Side-chain replacements in a minibinder against a Bacteroidota CBS domain-containing protein

The target was a CBS domain-containing protein from Bacteroidota. Its site comprised short helices, strand residues and loops that presented hydrophobic side chains, charged groups and exposed backbone.

Target sequence: MTHQKDKTVLTLLKIDNLIETDFLPVRPEMNLQMMVDTVARSHRNLFPVVDDKGMLLGVVLLDDIRNIMFRSDLYPKMHVRTFMSRPPAVIEKEQKMDEVMKAFDRTNAWNLPVVENGRYIGFVSKSKIFNSYRRVLKHYCDD

Starting minibinder, 94 residues: MDSPELREAYRELSEIRERLERLLERGASDEEIRRELARVFEIQEAIRPLLSPEDAELLEAQRRVAARNIAAGDPARAGRLFADQFGVLAASRQ

The predicted pose of the binder on its target:
Amino acid sequence: MTHQKDKTVLTLLKIDNLIETDFLPVRPEMNLQMMVDTVARSHRNLFPVVDDKGMLLGVVLLDDIRNIMFRSDLYPKMHVRTFMSRPPAVIEKEQKMDEVMKAFDRTNAWNLPVVENGRYIGFVSKSKIFNSYRRVLKHYCDD
Amino acid sequence: MDSPELREAYRELSEIRERLERLLERGASDEEIRRELARVFEIQEAIRPLLSPEDAELLEAQRRVAARNIAAGDPARAGRLFADQFGVLAASRQ
């Protein structure tokens, strides 16, 4: 019974429904002015960097550019490729939920990118993943 | 560059940049790249008090991204970062 309930919870919990797509993508060749314009259009502090084919190359964190983003002398000189970072983990769209939760524990990240064969899909948040798991588990454990 | 300390630091950083470019081209080990980056960080810390507030802010931004890439297990990206950005720090003002 316990083993069967654990499998049932895992099969009911699909990351597809938890993927957030309101992060604004940027390109590695964009300069700092274009990056700042993108920040102004977003309520997010995290930006995926993608290539021409939509493949995930990295991320830009607002924290990493906050102290230079108003330096207009740098706007034409700096490009996204020079201030993007490797994400601490990458989630595959078909990845099992327990593996996704372990990735959040391992990295202490709040958001992790989701890809399908390297192609950027969106992000999942730690809070939504854990809250969704907890809600589904409660439903099955109460019976 | 008026300060002898700054002039010497930029000369050494330029030499490191050249070494990093060669290491990256031949696919050198992470350990070799980390060693060069450790020297970069030492020099940058030593010259920080000699920099204008504007140049110190740029230096901090560059160091933050480099450190994040190293922590993510990608010192090669951090090395490429330094090599690409070297001239921006030295010529960030008119």

The binder met the site mainly through helices 3 and 4. All structures and binding effects were computed, and none was tested experimentally. Each variant was made from and compared with the best design so far, termed the parent sequence; replacements were carried forward only where stated.

(1) Arg64Lys + Arg68Ile altered two helix 3 arginines. Arg64 had hydrogen-bonded to the target's Asp63 backbone, while Arg68 had formed a salt bridge with Asp64 and touched Leu61 and Ser85. Predicted recognition of the target was poorer than in the parent sequence. No reliable pose emerged; isoleucine could not keep the salt bridge, although either replacement may have been responsible.

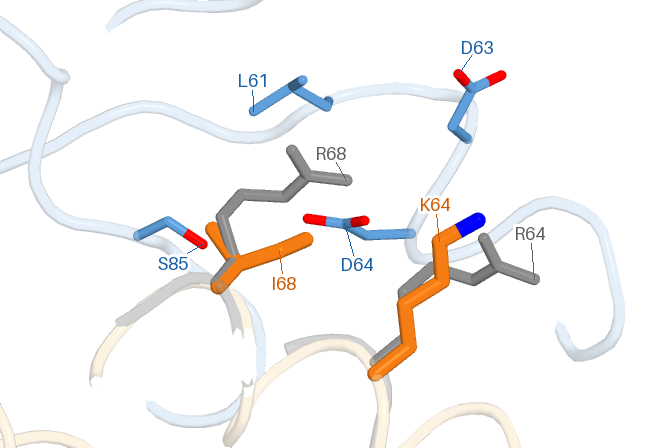
Arg64Lys + Arg68Ile overlaid on the parent pose near target Leu61, Asp63, Asp64 and Ser85, with old side chains gray, new ones orange and target residues blue. Throughout, dashed lines are the polar contacts of just the one model drawn; the text goes by what most predictions agree on, which may be fewer bonds.

(2) Asp55Asn + Ala72Thr changed helix 3, where Asp55 had no persistent partner and Ala72 rested against target Arg86. Binding was expected to decrease relative to the parent sequence. The binder's placement was uncertain, and β-branched threonine may have suited the helix poorly.

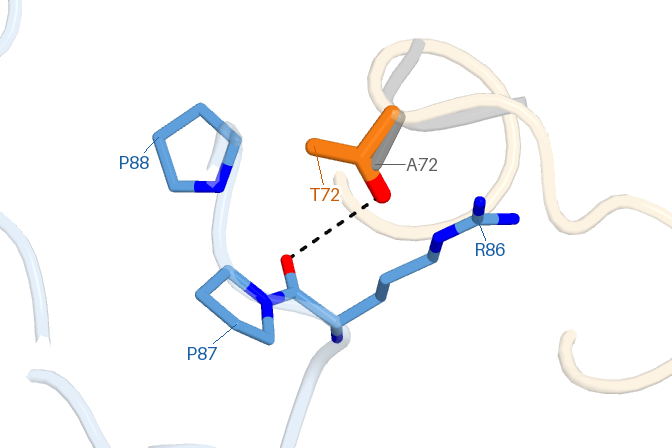
Ala72Thr beside target Arg86, Pro87 and Pro88.

(3) Leu81Thr + Ser92Leu changed helix 4, where Leu81 touched target Thr82 and Ser92 made no lasting contact. This variant was predicted to bind more tightly and became the parent sequence. Thr81 still met Thr82, while Leu92 reached target Leu74. Added hydrophobic contact was a plausible cause, but the replacements were not assessed separately.

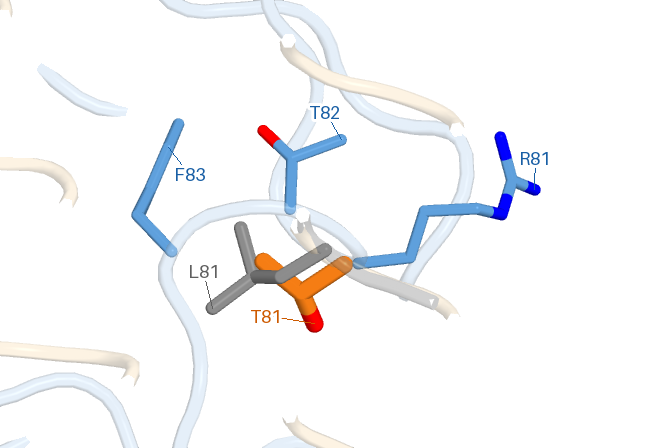
Leu81Thr beside target Arg81, Thr82 and Phe83.

(4) Leu58Met replaced a helix 3 leucine lying against target Ile68, Leu74 and Met78. For modelled binding, the replacement was detrimental. Methionine retained only Ile68, and the contacts of binder Arg64 and Arg77 shifted. Branched leucine probably filled this hydrophobic patch better than a flexible, linear chain.

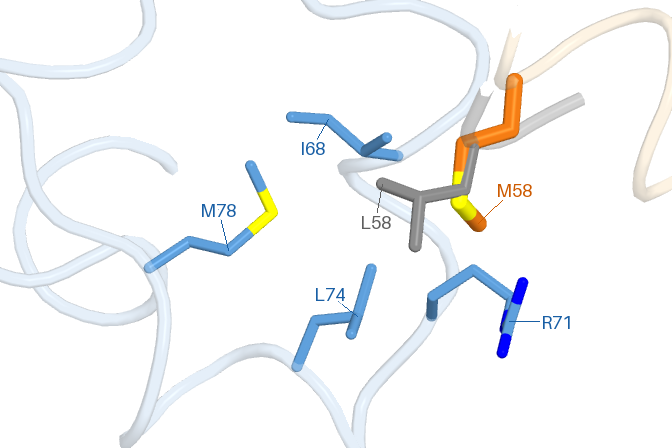
Leu58Met beside target Ile68, Arg71, Leu74 and Met78.

(5) Ala72Arg + Asp84Val replaced the alanine against target Arg86 and a helix 4 aspartate that grazed target Thr82. With both replacements, the complex was predicted to be far less stable. No dependable pose was found. Repulsion between the two arginines, or loss of a polar neighbour for Thr82, may have contributed.

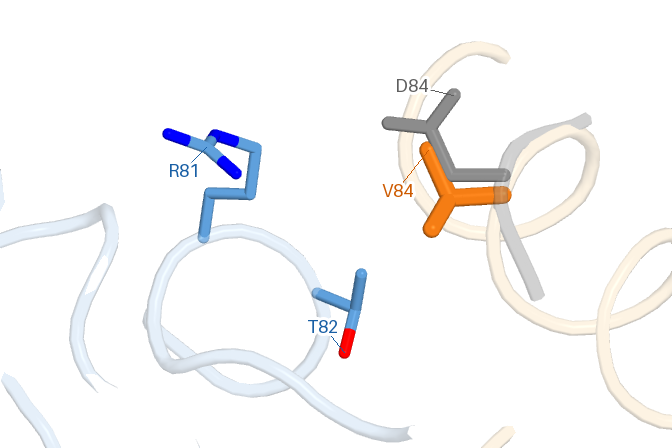
Asp84Val overlaid on the parent pose near target Arg81 and Thr82.

(6) Val65Tyr enlarged a helix 3 residue seated against target Asp64 and Phe83. Following this replacement, the binder was predicted to bind much more weakly. Its position was unresolved, plausibly because the aromatic ring could not fit the space occupied by valine.

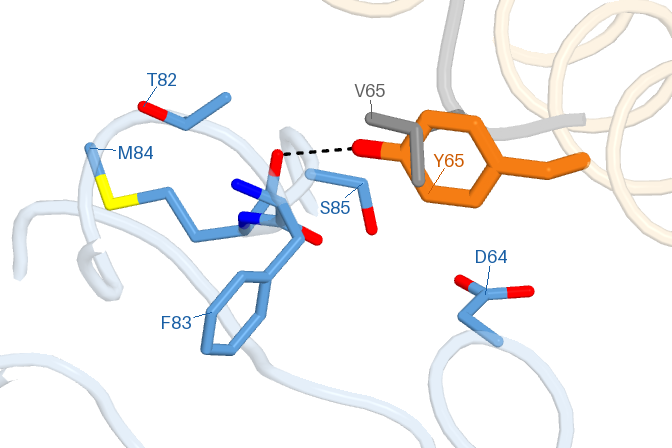
Val65Tyr beside target Asp64, Thr82, Phe83, Met84 and Ser85.

(7) Val65Thr + Asn69Met changed the same valine and a helix 3 asparagine that touched target Ser85 and hydrogen-bonded to the Arg86 backbone. Modelled recognition was far poorer than in the parent sequence, with no well-defined complex. Threonine may have been too polar beside target Phe83, and methionine lacked the amide for backbone bonding.

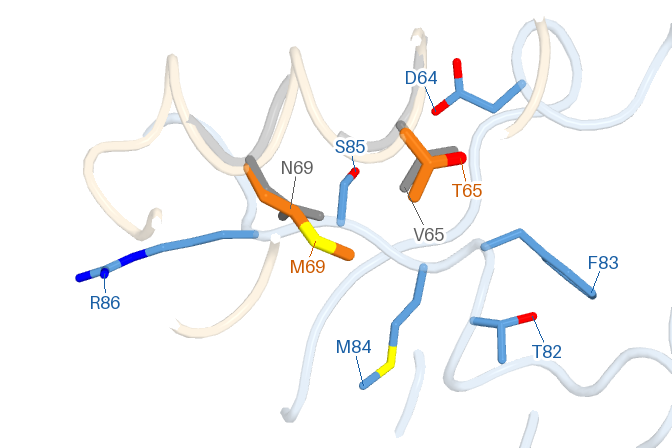
Val65Thr + Asn69Met overlaid on the parent pose near target Asp64, Phe83, Ser85 and Arg86.

(8) Glu57Asp shortened a helix 3 side chain that brushed target Asn67. Binding was expected to stay about level, and the parent sequence was kept. Asp57 only skimmed target Asn67 and Ile68, consistent with a peripheral change that preserved charge.

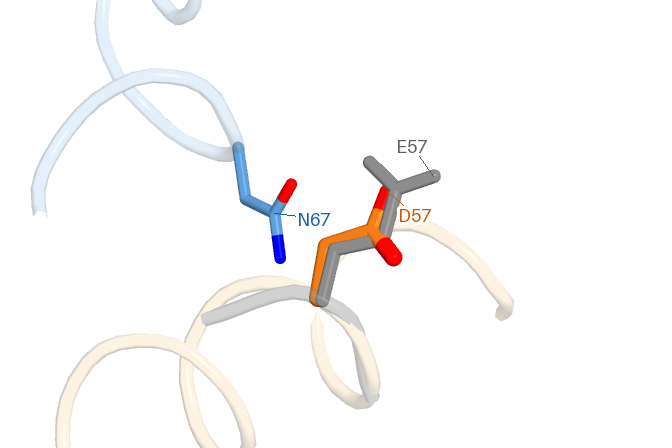
Glu57Asp beside target Asn67.

(9) Leu58Tyr + Ala61Tyr replaced the leucine on the hydrophobic patch and a helix 3 alanine in light contact with target Asp64 and Ile68. This variant was predicted to bind far less tightly. It could not be placed reliably, perhaps because two large rings crowded the close approach of helix 3.

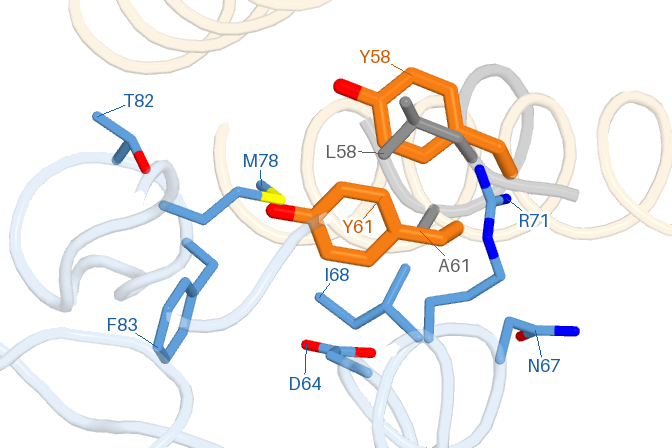
Leu58Tyr + Ala61Tyr beside target Asp64, Asn67, Ile68, Met78 and Phe83.

(10) Glu57Arg + Arg68Met changed the glutamate near target Asn67 and the arginine that paired with target Asp64 and lay against Leu61 and Ser85. For computed binding, the pair was strongly detrimental. No trustworthy pose resulted. As in variant 1, removal of the salt bridge was a likely but unisolated cause.

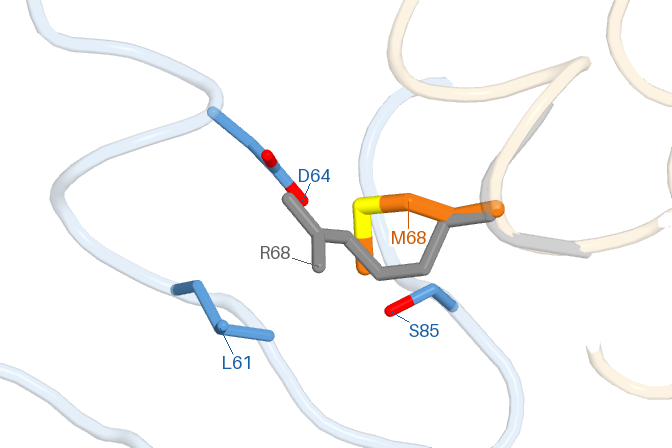
Arg68Met overlaid on the parent pose near target Leu61, Asp64 and Ser85.

(11) Asp74Glu + Gln85His altered a loop aspartate salt-bridged to target Arg86 and a helix 4 glutamine bonded to the target's Thr82 backbone. The complex was predicted to be less stable. Glu74 kept the salt bridge, whereas His85 touched target Met78 and Thr82 without the hydrogen bond. Binder Thr81 and Asp84 gained bonds to Thr82, but binder Arg77 and Leu92 lost their Arg86 and Leu74 contacts; the losses may have outweighed the gains.

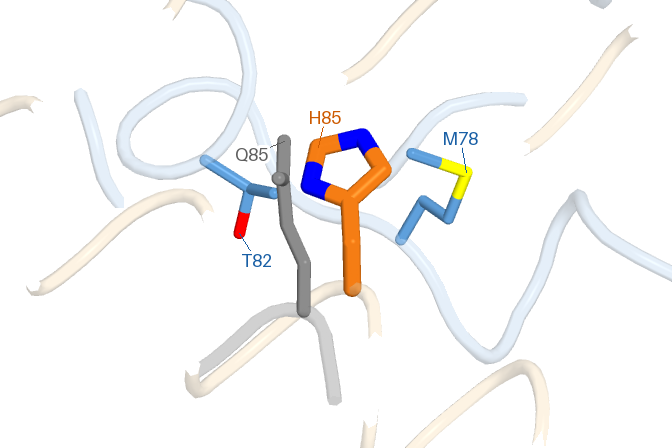
Gln85His beside target Met78 and Thr82.

(12) Ala72Leu enlarged the residue facing target Arg86 at the end of helix 3. Following this replacement, the binder was predicted to bind more strongly, and it became the parent sequence. Leu72 contacted both Arg86 and Pro88 of the target. This wider nonpolar coverage apparently outweighed the loss of binder Arg68's contact with Ser85 and binder Leu92's with Leu74.

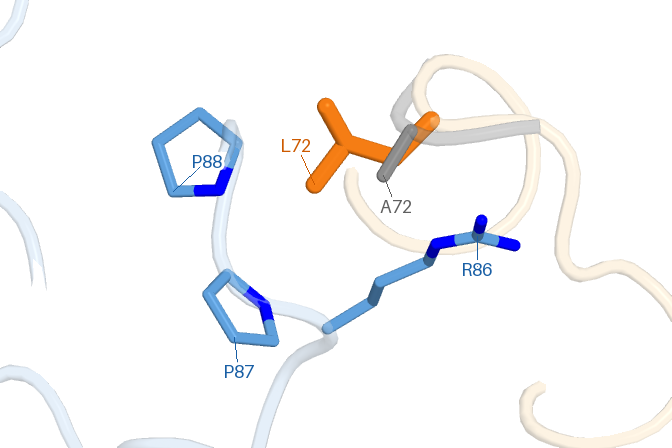
Ala72Leu beside target Arg86, Pro87 and Pro88.

(13) Glu54Tyr + Asn69Ser affected helix 3, where Glu54 touched target Arg71 and bonded to it through its own backbone, and Asn69 bonded to the target backbone at Met84 and Arg86. Predicted recognition was far poorer than in the parent sequence, and the pose was indeterminate. Serine may have been too short for those bonds, and tyrosine removed a negative charge near Arg71.

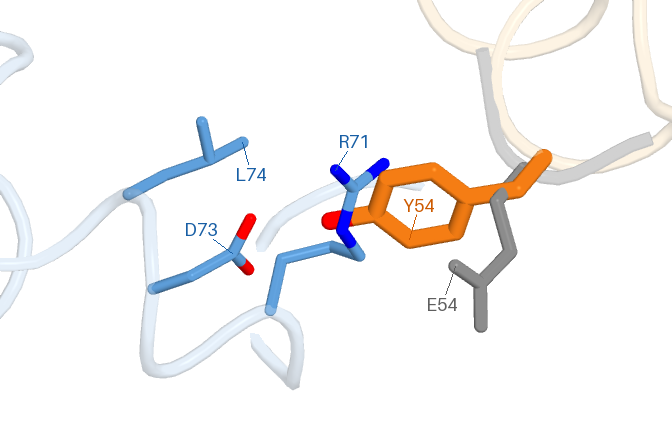
Glu54Tyr overlaid on the parent pose near target Arg71, Asp73 and Leu74.

(14) Glu57Phe + Leu58Phe replaced the glutamate bordering target Asn67 and the leucine against target Leu74 and Met78. Binding was expected to decrease sharply relative to the parent sequence. Both phenylalanines kept the same partners, so the contacts did not explain the result.

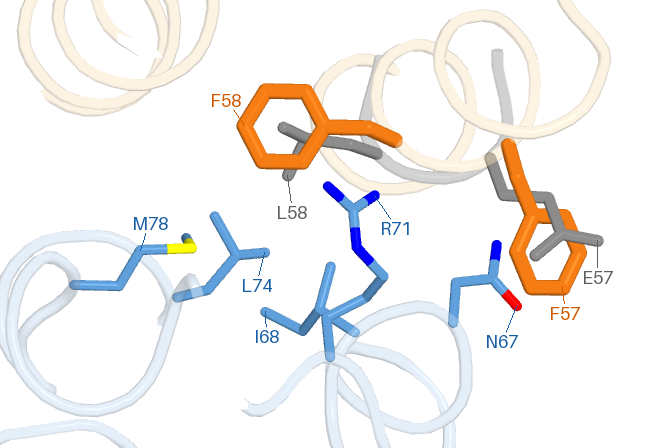
Glu57Phe + Leu58Phe beside target Asn67, Ile68, Leu74 and Met78.

(15) Arg64His + Leu72Ala changed an arginine bonded to the target's Asp63 backbone and salt-bridged to Asp64, together with the leucine on target Arg86 and Pro88. This variant was predicted to bind much less tightly, with no credible pose. It reversed the gain of variant 12, and the shorter, mostly neutral histidine probably paired poorly with the aspartates.

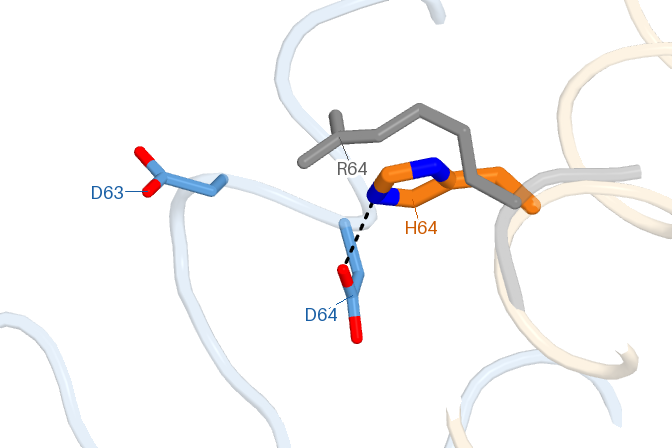
Arg64His beside target Asp63 and Asp64.

(16) Arg22Ala + Gln85Trp replaced a helix 1 arginine without stable target contacts and the glutamine bonded to target Thr82. For predicted binding, the pair was beneficial, and it entered the parent sequence. Ala22 remained unengaged and Trp85 only grazed Thr82, but binder Thr81 now bonded to the Thr82 backbone, while binder Val88 and Arg77 reached target Met78 and Met84, respectively. Helix 4 may have settled more favourably, though neither replacement could be credited alone.

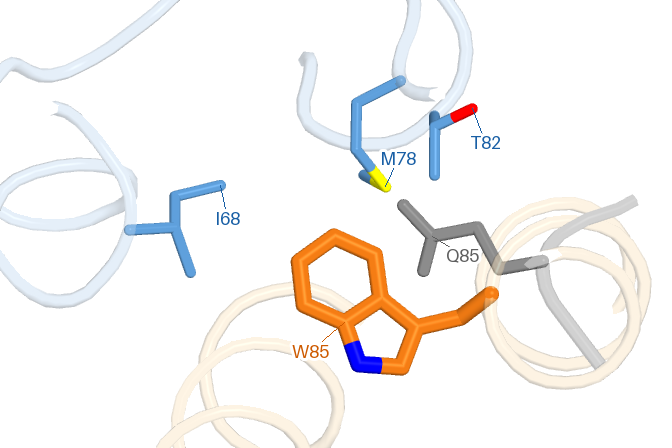
Gln85Trp beside target Ile68, Met78 and Thr82.

(17) Arg77Lys + Trp85Arg changed that tryptophan near Thr82 and a helix 4 arginine that bonded to the target's Leu57 backbone and lay along Met84, Ser85 and Arg86. The complex was predicted to be much less stable, and its arrangement was unclear. Lysine may have lacked the reach and bonding geometry of arginine, while Arg85 brought charge near a hydrophobic surface.

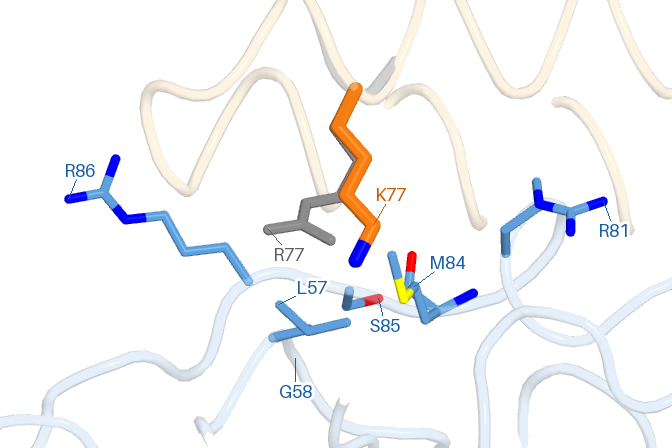
Arg77Lys overlaid on the parent pose near target Leu57, Met84, Ser85 and Arg86.

(18) Gln62Ala + Ala83Ile altered residues in helices 3 and 4 that had no sustained target contact. Following these replacements, the binder was predicted to bind more strongly, and both were retained. Neither new residue engaged the target, although the backbone of binder Gly73 gained a hydrogen bond to target Arg86. The effect was presumably indirect, perhaps through helix stability or internal packing.

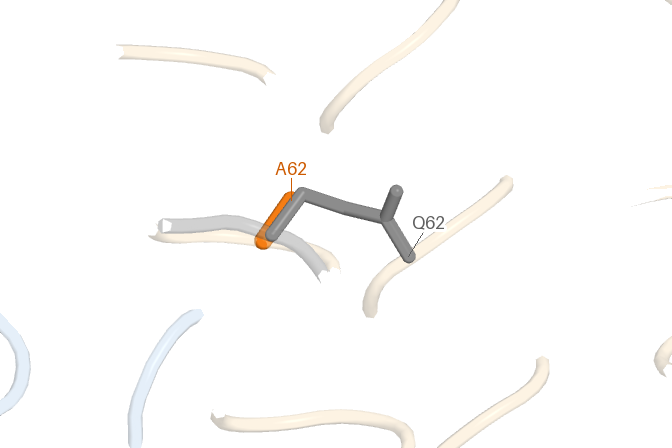
Gln62Ala, with no target residue close enough to be drawn.

(19) Glu57Tyr + Asn69Gln changed the glutamate skirting target Asn67 and Ile68 and the asparagine bonded to the target backbone at Met84 and Arg86. Modelled recognition was far poorer than in the parent sequence. Tyr57 gained packing and a backbone bond with Asn67, but Gln69 kept only the Met84 bond, and binder Leu58 and Ala61 lost their hydrophobic contacts. The larger side chains may have displaced helix 3, despite polar contacts gained elsewhere.

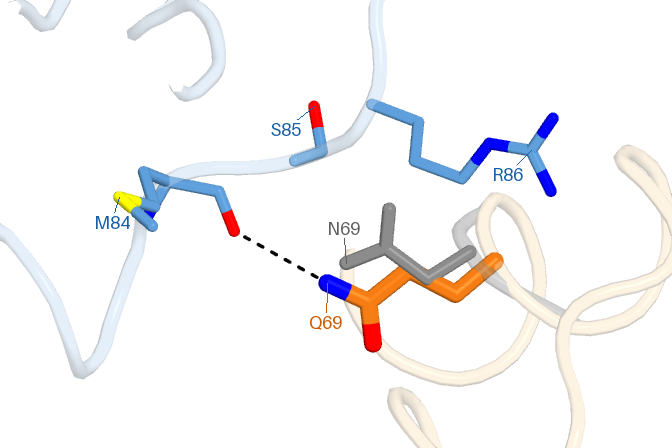
Asn69Gln beside target Met84, Ser85 and Arg86.

The best design was variant 18, carrying Arg22Ala + Gln62Ala + Ala72Leu + Leu81Thr + Ala83Ile + Gln85Trp + Ser92Leu. It was predicted to bind far better than the starting design, with a confidently modelled interface.

Final sequence: MDSPELREAYRELSEIRERLEALLERGASDEEIRRELARVFEIQEAIRPLLSPEDAELLEAARRVAARNIALGDPARAGRTFIDWFGVLAALRQ

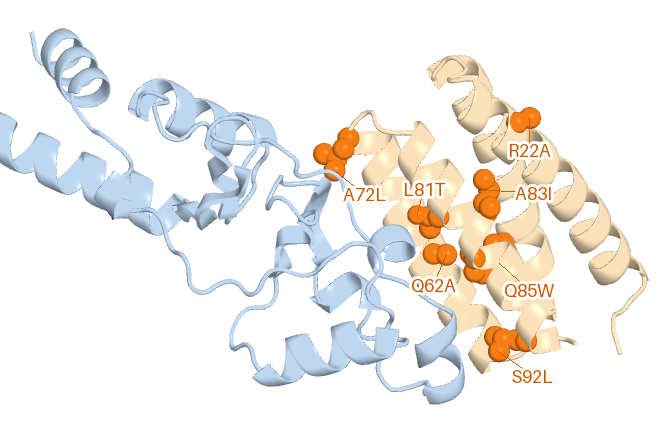
The final complex, with the target pale blue, the binder pale orange and side chains differing from the start shown as orange spheres.

Overall, the predictions favoured closely fitting aliphatic residues along binder helix 3: Leu58 on target Leu74 and Met78, Ala61 on Ile68, Val65 on Phe83, and Leu72 on Arg86 and Pro88. They also favoured keeping binder Arg64 and Arg68 at target Asp64, Glu54 beside target Arg71, and Asn69 and Arg77 bonded to the target backbone, although these residues were only changed in paired replacements. On helix 4, the preferred design offered polar Thr81 and Asp84 to target Thr82, and nonpolar Val88 and Leu92 to the surface around target Lys77 and Met78. The models disfavoured methionine at binder position 58, tyrosine at 65, and combinations that placed aromatic rings along helix 3, removed the interface arginines or replaced Asn69.